The target is adenylate kinase from Candidatus Amesbacteria: MTYLVGGTPRAGKTALKKLLLGKYGIPGFCTDYLRDALGHEAPKFGIKKGMSDIEKSEILWPFFKGILNQRIKYYKDDLLVEGTNFLPRYLSEYKEKNDIKMVFLGYADLDPEEKLKQIRNNPGAEGEWTSDMSDSELRDLVDEFIKISKYYESECAKYGIKYFDTSKNFEDVIKQAADYLTGK

The starting binder is a nanobody: QVQLQESGGGLVQAGGSLRLSCAASGNLDRLLEMGWYRQAPGKEREFVAGIDRPGYTFYADSVKGRFTISRDNAKNTVYLQMNSLKPEDTAVYYCAVEQLLNPGSFDVETYWGQGTQVTVSS

Backbone model:
């Protein structure tokens, strides 16, 4: 089974990945490493600093499509694949595949000030890249992430893909997403 | 900043065909997707078909296999070929364009045409 997790940074993709590994022994792979490697080592594919994640996702889709098609055809093992560069419209072609389950995570309805406080109080190892930002810079970033979350929520509804909002009851929502993915 | 002009609607018998057109003009930078929505009386507007910047096409399940979206990039025009029409396809059809307003942001705006009536008689 291939489990796909898209969505906004800091919406809970890492928490979901850890839960699936710990409870079910399902390993995870982060596609952000591939995006960054391609941007640095293969500039001819056109991933550039300053592009939105939507634009980067258009460039990355042929690579992700190739991975998904190979896993459907040749691989029977369980793998979680997560990242910020999945688009609901592209994944819509895979939503009916028996070997694939997918979710998106976001926080479209969250108060920006509450999210800023959450980030400051829980920086974590994965969140250390925000620790050097001013409150103004972090607020601007959080506002952008809420816009991304609203985009994902709307696009998931448009294409019939499951969206989980982690604005409230974060741990319970992550458990619900895990149960949805695994068929509990 | 984006103006949309639909054409090609009308009255047709069940099983018939129509072809809708939507010409886009104005500021066409950073278009993410162009497509069609429809709204029947008393119902919410629903997605029908779309074509994105790289040229991938997307369809609602209710129209898959019957409708085909295409694009002429030189004319900034999208087309919806509607075949095997059913009475339940009766609606106002709206052209829509999604645009990324600023490079590197998630400010996505949707622009709508005025709509064109499609009526499928039984």
């Amino acid at each position: 089974m291939t489990y796909l997790v898209g969505g906004t940074p800091r919406a809970g993709k890492t928490a979901l990945k850890k839960l699936l590994l710990g409870k079910y022994g399902i390993p995870g792979f982060c596609t952000d490493y591939l995006r960054d490697a391609l941007g640095h080592e293969a500039p001819k594919f056109g991933i550039k600093k300053g592009m939105s994640d939507i634009e980067k996702s258009e460039i990355l889709w042929p690579f992700f499509k190739g991975i998904l098609n190979q896993r459907i055809k040749y691989y029977k093992d369980d793998l979680l694949v997560e990242g910020t560069n999945f688009l609901p419209r592209y994944l819509s072609e895979y939503k009916e595949k028996n070997d694939i389950k997918m979710v998106f995570l976001g926080y479209a309805d969250l108060d920006p000030e509450e999210k800023l406080k959450q980030i400051r109080n829980n920086p974590g190892a994965e969140g250390e890249w925000t620790s050097d930002m001013s409150d103004s810079e972090l607020r601007d970033l959080v506002d952008e992430f809420i816009k991304i979350s609203k985009y994902y929520e709307s696009e998931c509804a448009k294409y019939g893909i499951k969206y989980f909002d982690t604005s409230k009851n974060f741990e319970d929502v992550i458990k619900q997403a895990a149960d949805y993915l695994t068929g509990k | 900043q984006v103006q949309l002009q639909e054409s090609g609607g009308g009255l047709v018998q069940a099983g018939g065909s129509l072809r809708l057109s939507c010409a886009a003009s104005g500021n066409l930078d950073r278009l993410l997707e162009m497509g069609w929505y429809r709204q029947a009386p008393g119902k919410e507007r629903e997605f029908v078909a779309g074509i994105d910047r790289p040229g991938y096409t997307f369809y609602a399940d209710s129209v898959k296999g019957r409708f085909t979206i295409s694009r002429d990039n030189a004319k900034n025009t999208v087309y919806l070929q509607m075949n095997s029409l059913k009475p339940e396809d009766t609606a106002v059809y709206y052209c829509a364009v999604e645009q990324l307003l600023n490079p590197g942001s998630f400010d996505v705006e949707t622009y709508w045409g005025q709509g064109t009536q499609v009526t499928v008689s039984s």

The site is mostly helical and rich in charge. Target Asp53, Glu55 and Glu58 form an acidic stretch around Ile54; Arg89, Tyr90 and Tyr159 offer broad surfaces for packing; and Glu144 through Lys158 mixes charged and nonpolar side chains. Numbering is sequential along each chain, with no antibody scheme. Every structure here, and every gain, loss or tie, is computed rather than measured.

Round 1 makes p.Ser105Gly in CDR3, where the serine only grazes target Ser52 and Glu144. The change is predicted to strengthen binding and gives us the working design. Glycine grazes the same residues, so contacts don't explain the gain; its backbone freedom may help the loop settle.

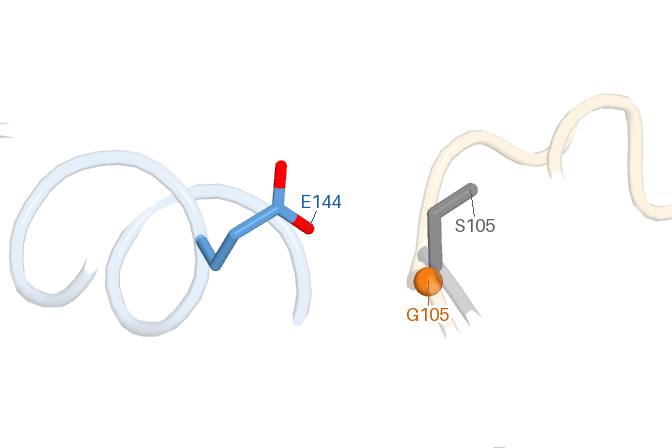
p.Ser105Gly near target Glu144, with the old side chain gray, the new residue orange and the target blue. These views use one predicted model apiece and draw its polar contacts as dashes; the text counts only contacts that most of the models share.

Round 2 pairs p.Asp52Leu in CDR2 with p.Phe106Trp in CDR3. The aspartate forms a salt bridge with target Arg89 and a hydrogen bond with Tyr90, while the phenylalanine lies against target Asp53, Glu144, Lys147 and Ile148. The pair is predicted to bind far worse and is dropped. No reliable pose emerges, so lost charge pairing and excess bulk are only guesses.

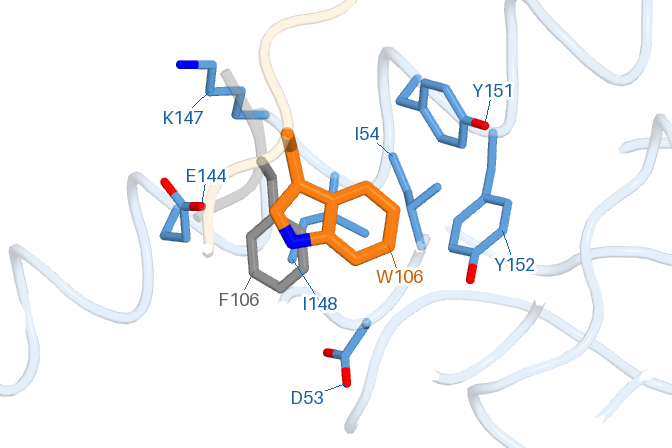
p.Phe106Trp among target Asp53, Ile54, Glu144, Lys147 and Ile148.

Round 3 combines p.Phe58Leu in CDR2 with p.Leu100Ile in CDR3. The ring rests on target Arg89, Tyr90 and Tyr159, and the original leucine on target Glu55. Predicted binding weakens sharply, and neither change stays. The complex is too uncertain to read, though either replacement might fit poorly despite remaining hydrophobic.

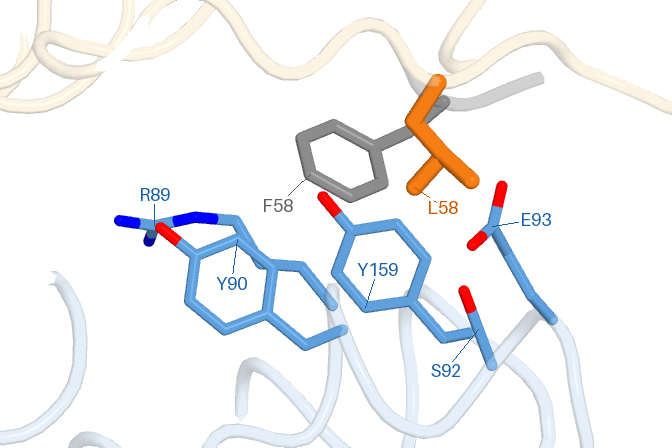
p.Phe58Leu beside target Arg89, Tyr90 and Tyr159.

Round 4 tries p.Phe106Asn, replacing the ring that lies against target Asp53, Glu144, Lys147 and Ile148. This is predicted to bind better and is carried forward. Asparagine keeps the backbone hydrogen bond to target Glu144 and the packing on Lys147 and Ile148, and adds hydrogen bonds to Glu144 and Asp53, including the latter's backbone. A small amide probably satisfies polar groups that the ring could only cover.

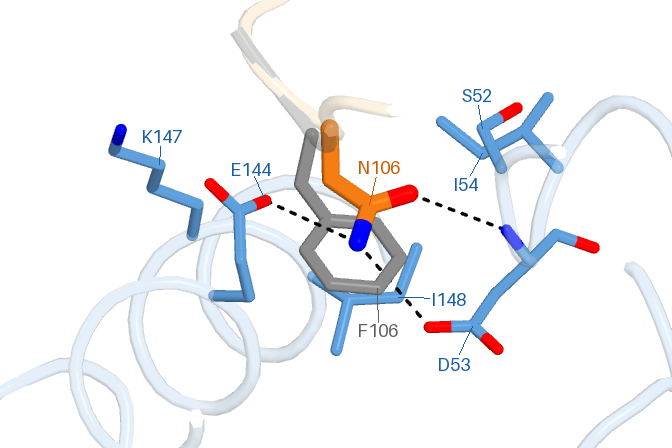
p.Phe106Asn among target Asp53, Glu144, Lys147 and Ile148.

In round 5, p.Asp107Ile replaces a CDR3 aspartate that forms a salt bridge with target Lys147. Predicted binding is essentially unchanged, so the working design keeps aspartate. Isoleucine still leans on the lysine, and binder Glu98 gains a hydrogen bond to target Tyr151. Such adjustments may offset the lost bridge.

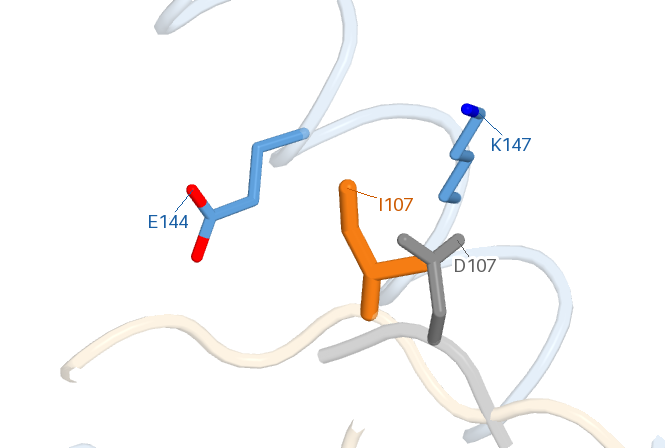
p.Asp107Ile near target Glu144 and Lys147.

Round 6 makes p.Pro54Phe and p.Tyr56Met in CDR2, where the proline touches target Glu58 and the tyrosine spans target Trp61 and Tyr90. Together they are predicted to weaken binding and are set aside. Phenylalanine still meets target Glu58, but methionine reaches only Tyr90, and binder Asp52 loses its bridge to target Arg89. Reduced aromatic packing or a shifted loop could be responsible.

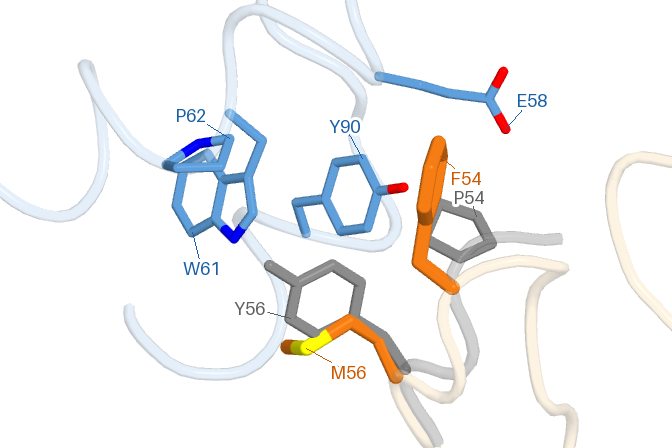
p.Tyr56Met and p.Pro54Phe with target Glu58, Trp61, Pro62 and Tyr90.

Round 7 combines p.Glu98Met with p.Asp107Ile in CDR3. The glutamate pairs with target Lys158 but sits close to the like charge of Glu155; the aspartate pairs with target Lys147. The variant is predicted to bind better, and both changes enter the working design. Methionine only brushes target Tyr151, Glu155 and Lys158, while isoleucine rests on Lys147. Binder Asp61 gains a bridge to target Lys95 and binder Asn102 a hydrogen bond to target Glu144, although binder Glu33 lets go of target Lys158 and Tyr159. Since isoleucine alone was neutral, relief of repulsion at position 98 is plausible, but the changes may act jointly.

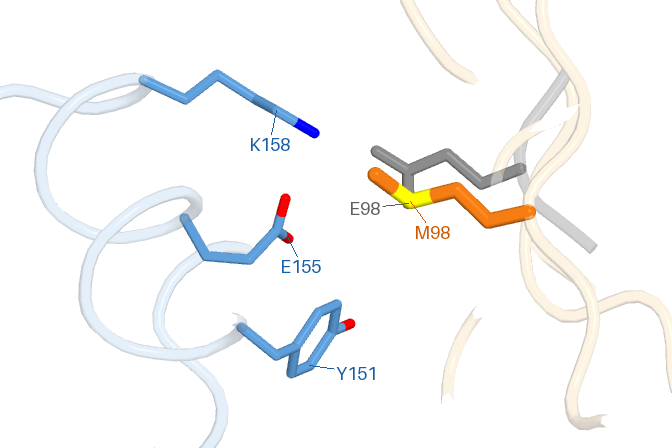
p.Glu98Met facing target Tyr151, Glu155 and Lys158.

Round 8 brings p.Leu32Phe in CDR1 and p.Asn102Arg in CDR3. The leucine contacts target Ile54, and the asparagine hydrogen-bonds to target Glu144. Binding is predicted to stay about level, and neither is kept. Phenylalanine reaches target Tyr151 as well as Ile54, whereas arginine finds no lasting partner, so a gain and a loss may cancel.

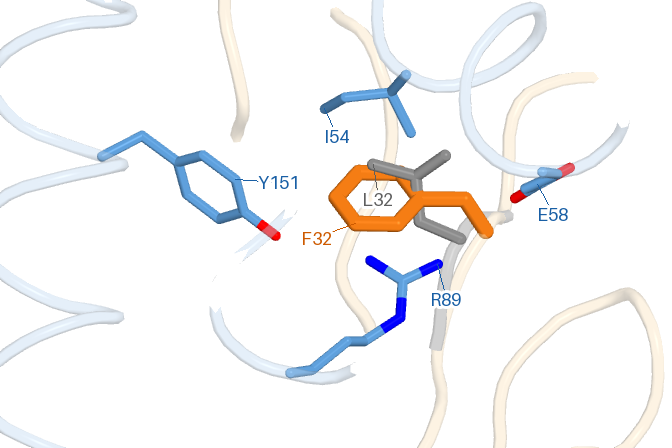
p.Leu32Phe near target Ile54 and Tyr151.

Round 9 tests p.Phe58His on the ring that meets target Arg89, Tyr90 and Tyr159. It is predicted to weaken binding, so phenylalanine stays. Histidine retains those contacts and even adds a hydrogen bond to the backbone of target Arg89. The smaller, more polar ring probably packs less well or costs more to strip of water.

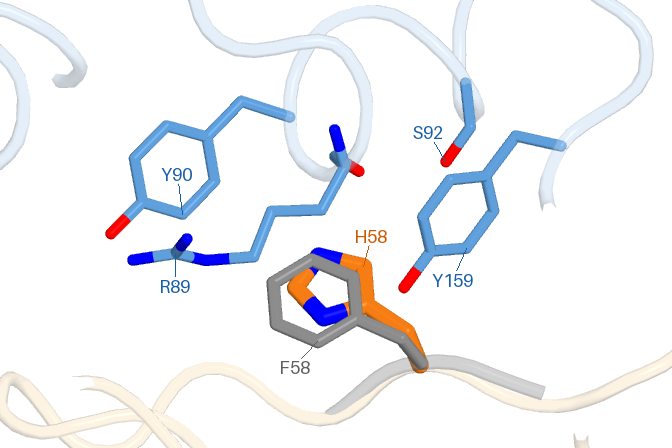
p.Phe58His with target Arg89, Tyr90, Ser92 and Tyr159.

Round 10 makes p.Arg30Gln in CDR1, where the arginine forms a salt bridge with target Glu55. The variant is predicted to bind worse and is dropped. Glutamine scarcely reaches the glutamate, suggesting that this acidic stretch favors a long, positive side chain.

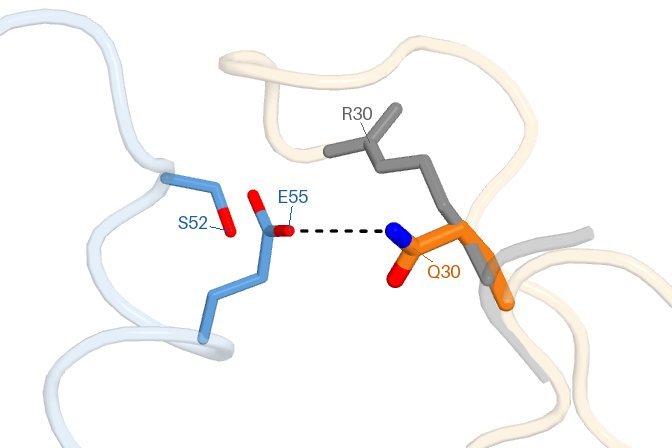
p.Arg30Gln near target Ser52 and Glu55.

In round 11, p.Phe58Ile alters the contact with target Arg89, Tyr90 and Tyr159. It is predicted to weaken binding greatly and is discarded. Isoleucine keeps target Arg89 and Tyr159 but loses Tyr90; a short, branched chain apparently cannot span the same surface as a flat ring.

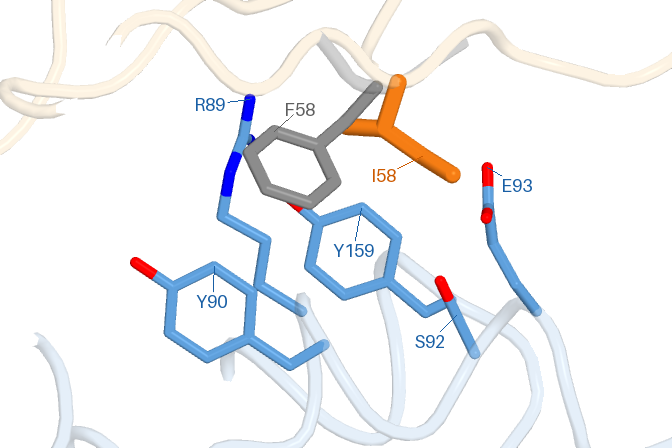
p.Phe58Ile beside target Arg89, Tyr90 and Tyr159.

Round 12 joins p.Glu33Tyr in CDR1 with p.Pro54Gly. The glutamate sits near the like charge of target Glu155, and the proline against target Glu58. Predicted binding is far weaker, and the working design stands. With no dependable pose, I can't distinguish crowding by tyrosine from a loop loosened by glycine.

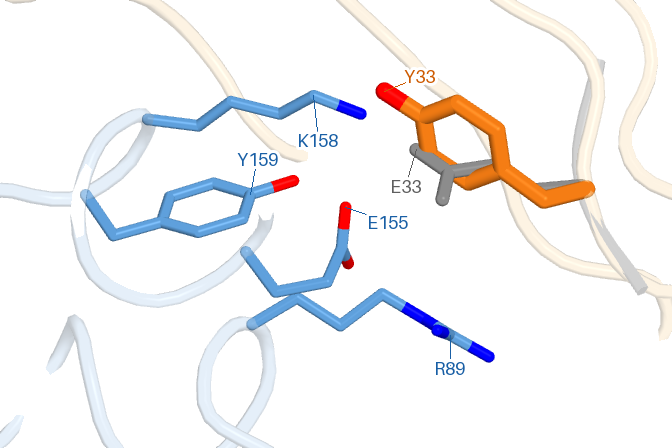
p.Glu33Tyr among target Arg89, Glu155, Lys158 and Tyr159.

Round 13 makes p.Val108Trp in CDR3, where valine sits against target Tyr151. This is predicted to bind much worse and is left behind. Tryptophan still touches the tyrosine, but binder Asn106 loses target Ile54 and binder Ile107 loses target Lys147. The bulk likely displaces the neighboring loop.

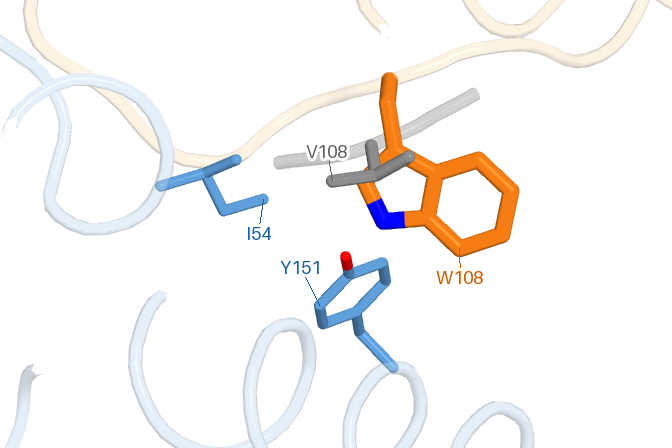
p.Val108Trp near target Ile54 and Tyr151.

Round 14 applies p.Asn106Phe. The asparagine now hydrogen-bonds to target Glu144 and the backbones of Asp53 and Ile54. The reversal is predicted to weaken binding greatly, so asparagine remains. The ring contacts target Asp53, Glu144 and Ile148 without those bonds, supporting the idea that this spot needs a polar partner.

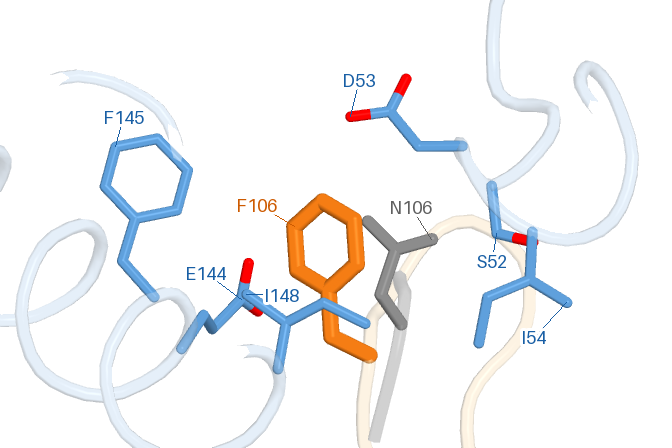
p.Asn106Phe among target Asp53, Ile54, Glu144 and Ile148.

Round 15 couples p.Pro54Asn with p.Phe58Tyr. The proline touches target Glu58, and the phenylalanine target Arg89, Tyr90 and Tyr159. The pair is predicted to bind far worse and is not kept. Asparagine hydrogen-bonds to target Tyr90, but binder Tyr58 and Asp52 do not pack against that ring. Either change could be unseating CDR2.

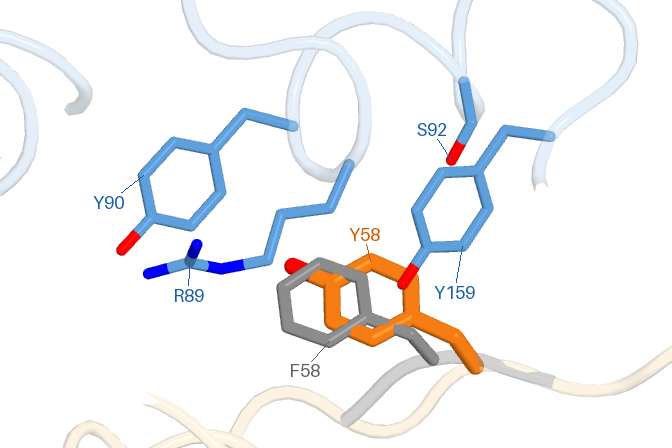
p.Phe58Tyr with target Arg89, Tyr90, Ser92 and Tyr159.

Round 16 makes p.Arg53Lys and p.Pro54Tyr in CDR2. The arginine bridges to target Glu55 and Glu58, and the proline touches the latter. These changes are predicted to weaken binding and are dropped. Tyrosine keeps the proline's contact, but lysine pairs only with target Glu58, which now lies near the like charge of binder Asp52. Poorer charge pairing may be the cause, though neither change is isolated.

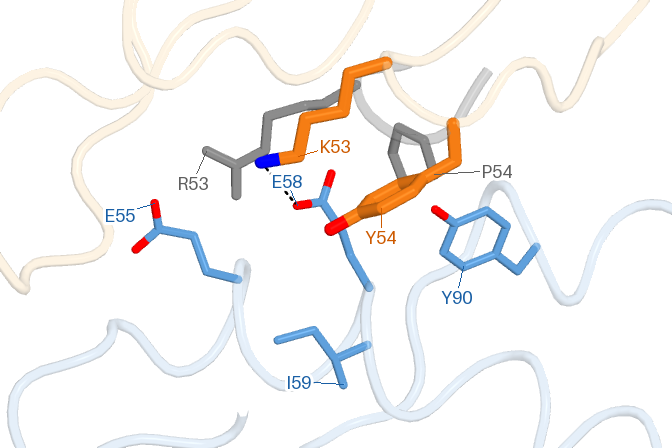
p.Arg53Lys and p.Pro54Tyr near target Glu55, Glu58, Ile59 and Tyr90.

The best design carries p.Glu98Met, p.Ser105Gly, p.Phe106Asn and p.Asp107Ile, has a confidently modelled interface, and is predicted to bind far better than the start: QVQLQESGGGLVQAGGSLRLSCAASGNLDRLLEMGWYRQAPGKEREFVAGIDRPGYTFYADSVKGRFTISRDNAKNTVYLQMNSLKPEDTAVYYCAVMQLLNPGGNIVETYWGQGTQVTVSS

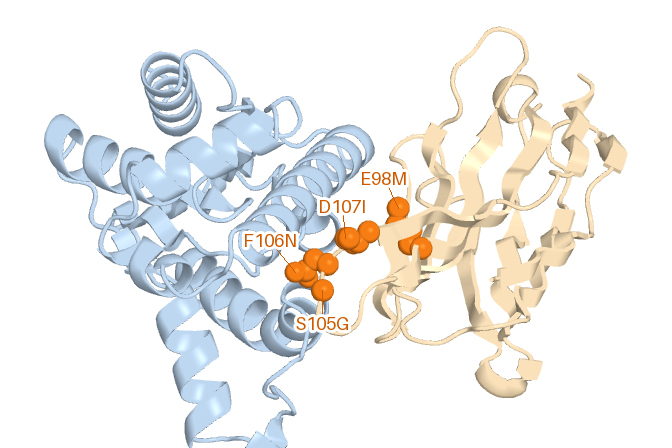
The final complex, with the target pale blue, the binder pale orange and the changed side chains as orange spheres.

For this target, the predictions favor a small hydrogen-bonding amide at binder position 106, between target Asp53 and Glu144, with glycine before it. They favor phenylalanine at 58 across target Arg89, Tyr90 and Tyr159, arginine at 30 facing target Glu55, and compact valine at 108 against target Tyr151. Methionine at 98 and isoleucine at 107 are preferred as a pair to the original acids. Binder Asp52, Arg53, Pro54 and Tyr56 look worth preserving, though each was altered only alongside another change. The predictions argue against large rings at 106 or 108, polar or aliphatic substitutes at 58, and losing the positive charge at 30.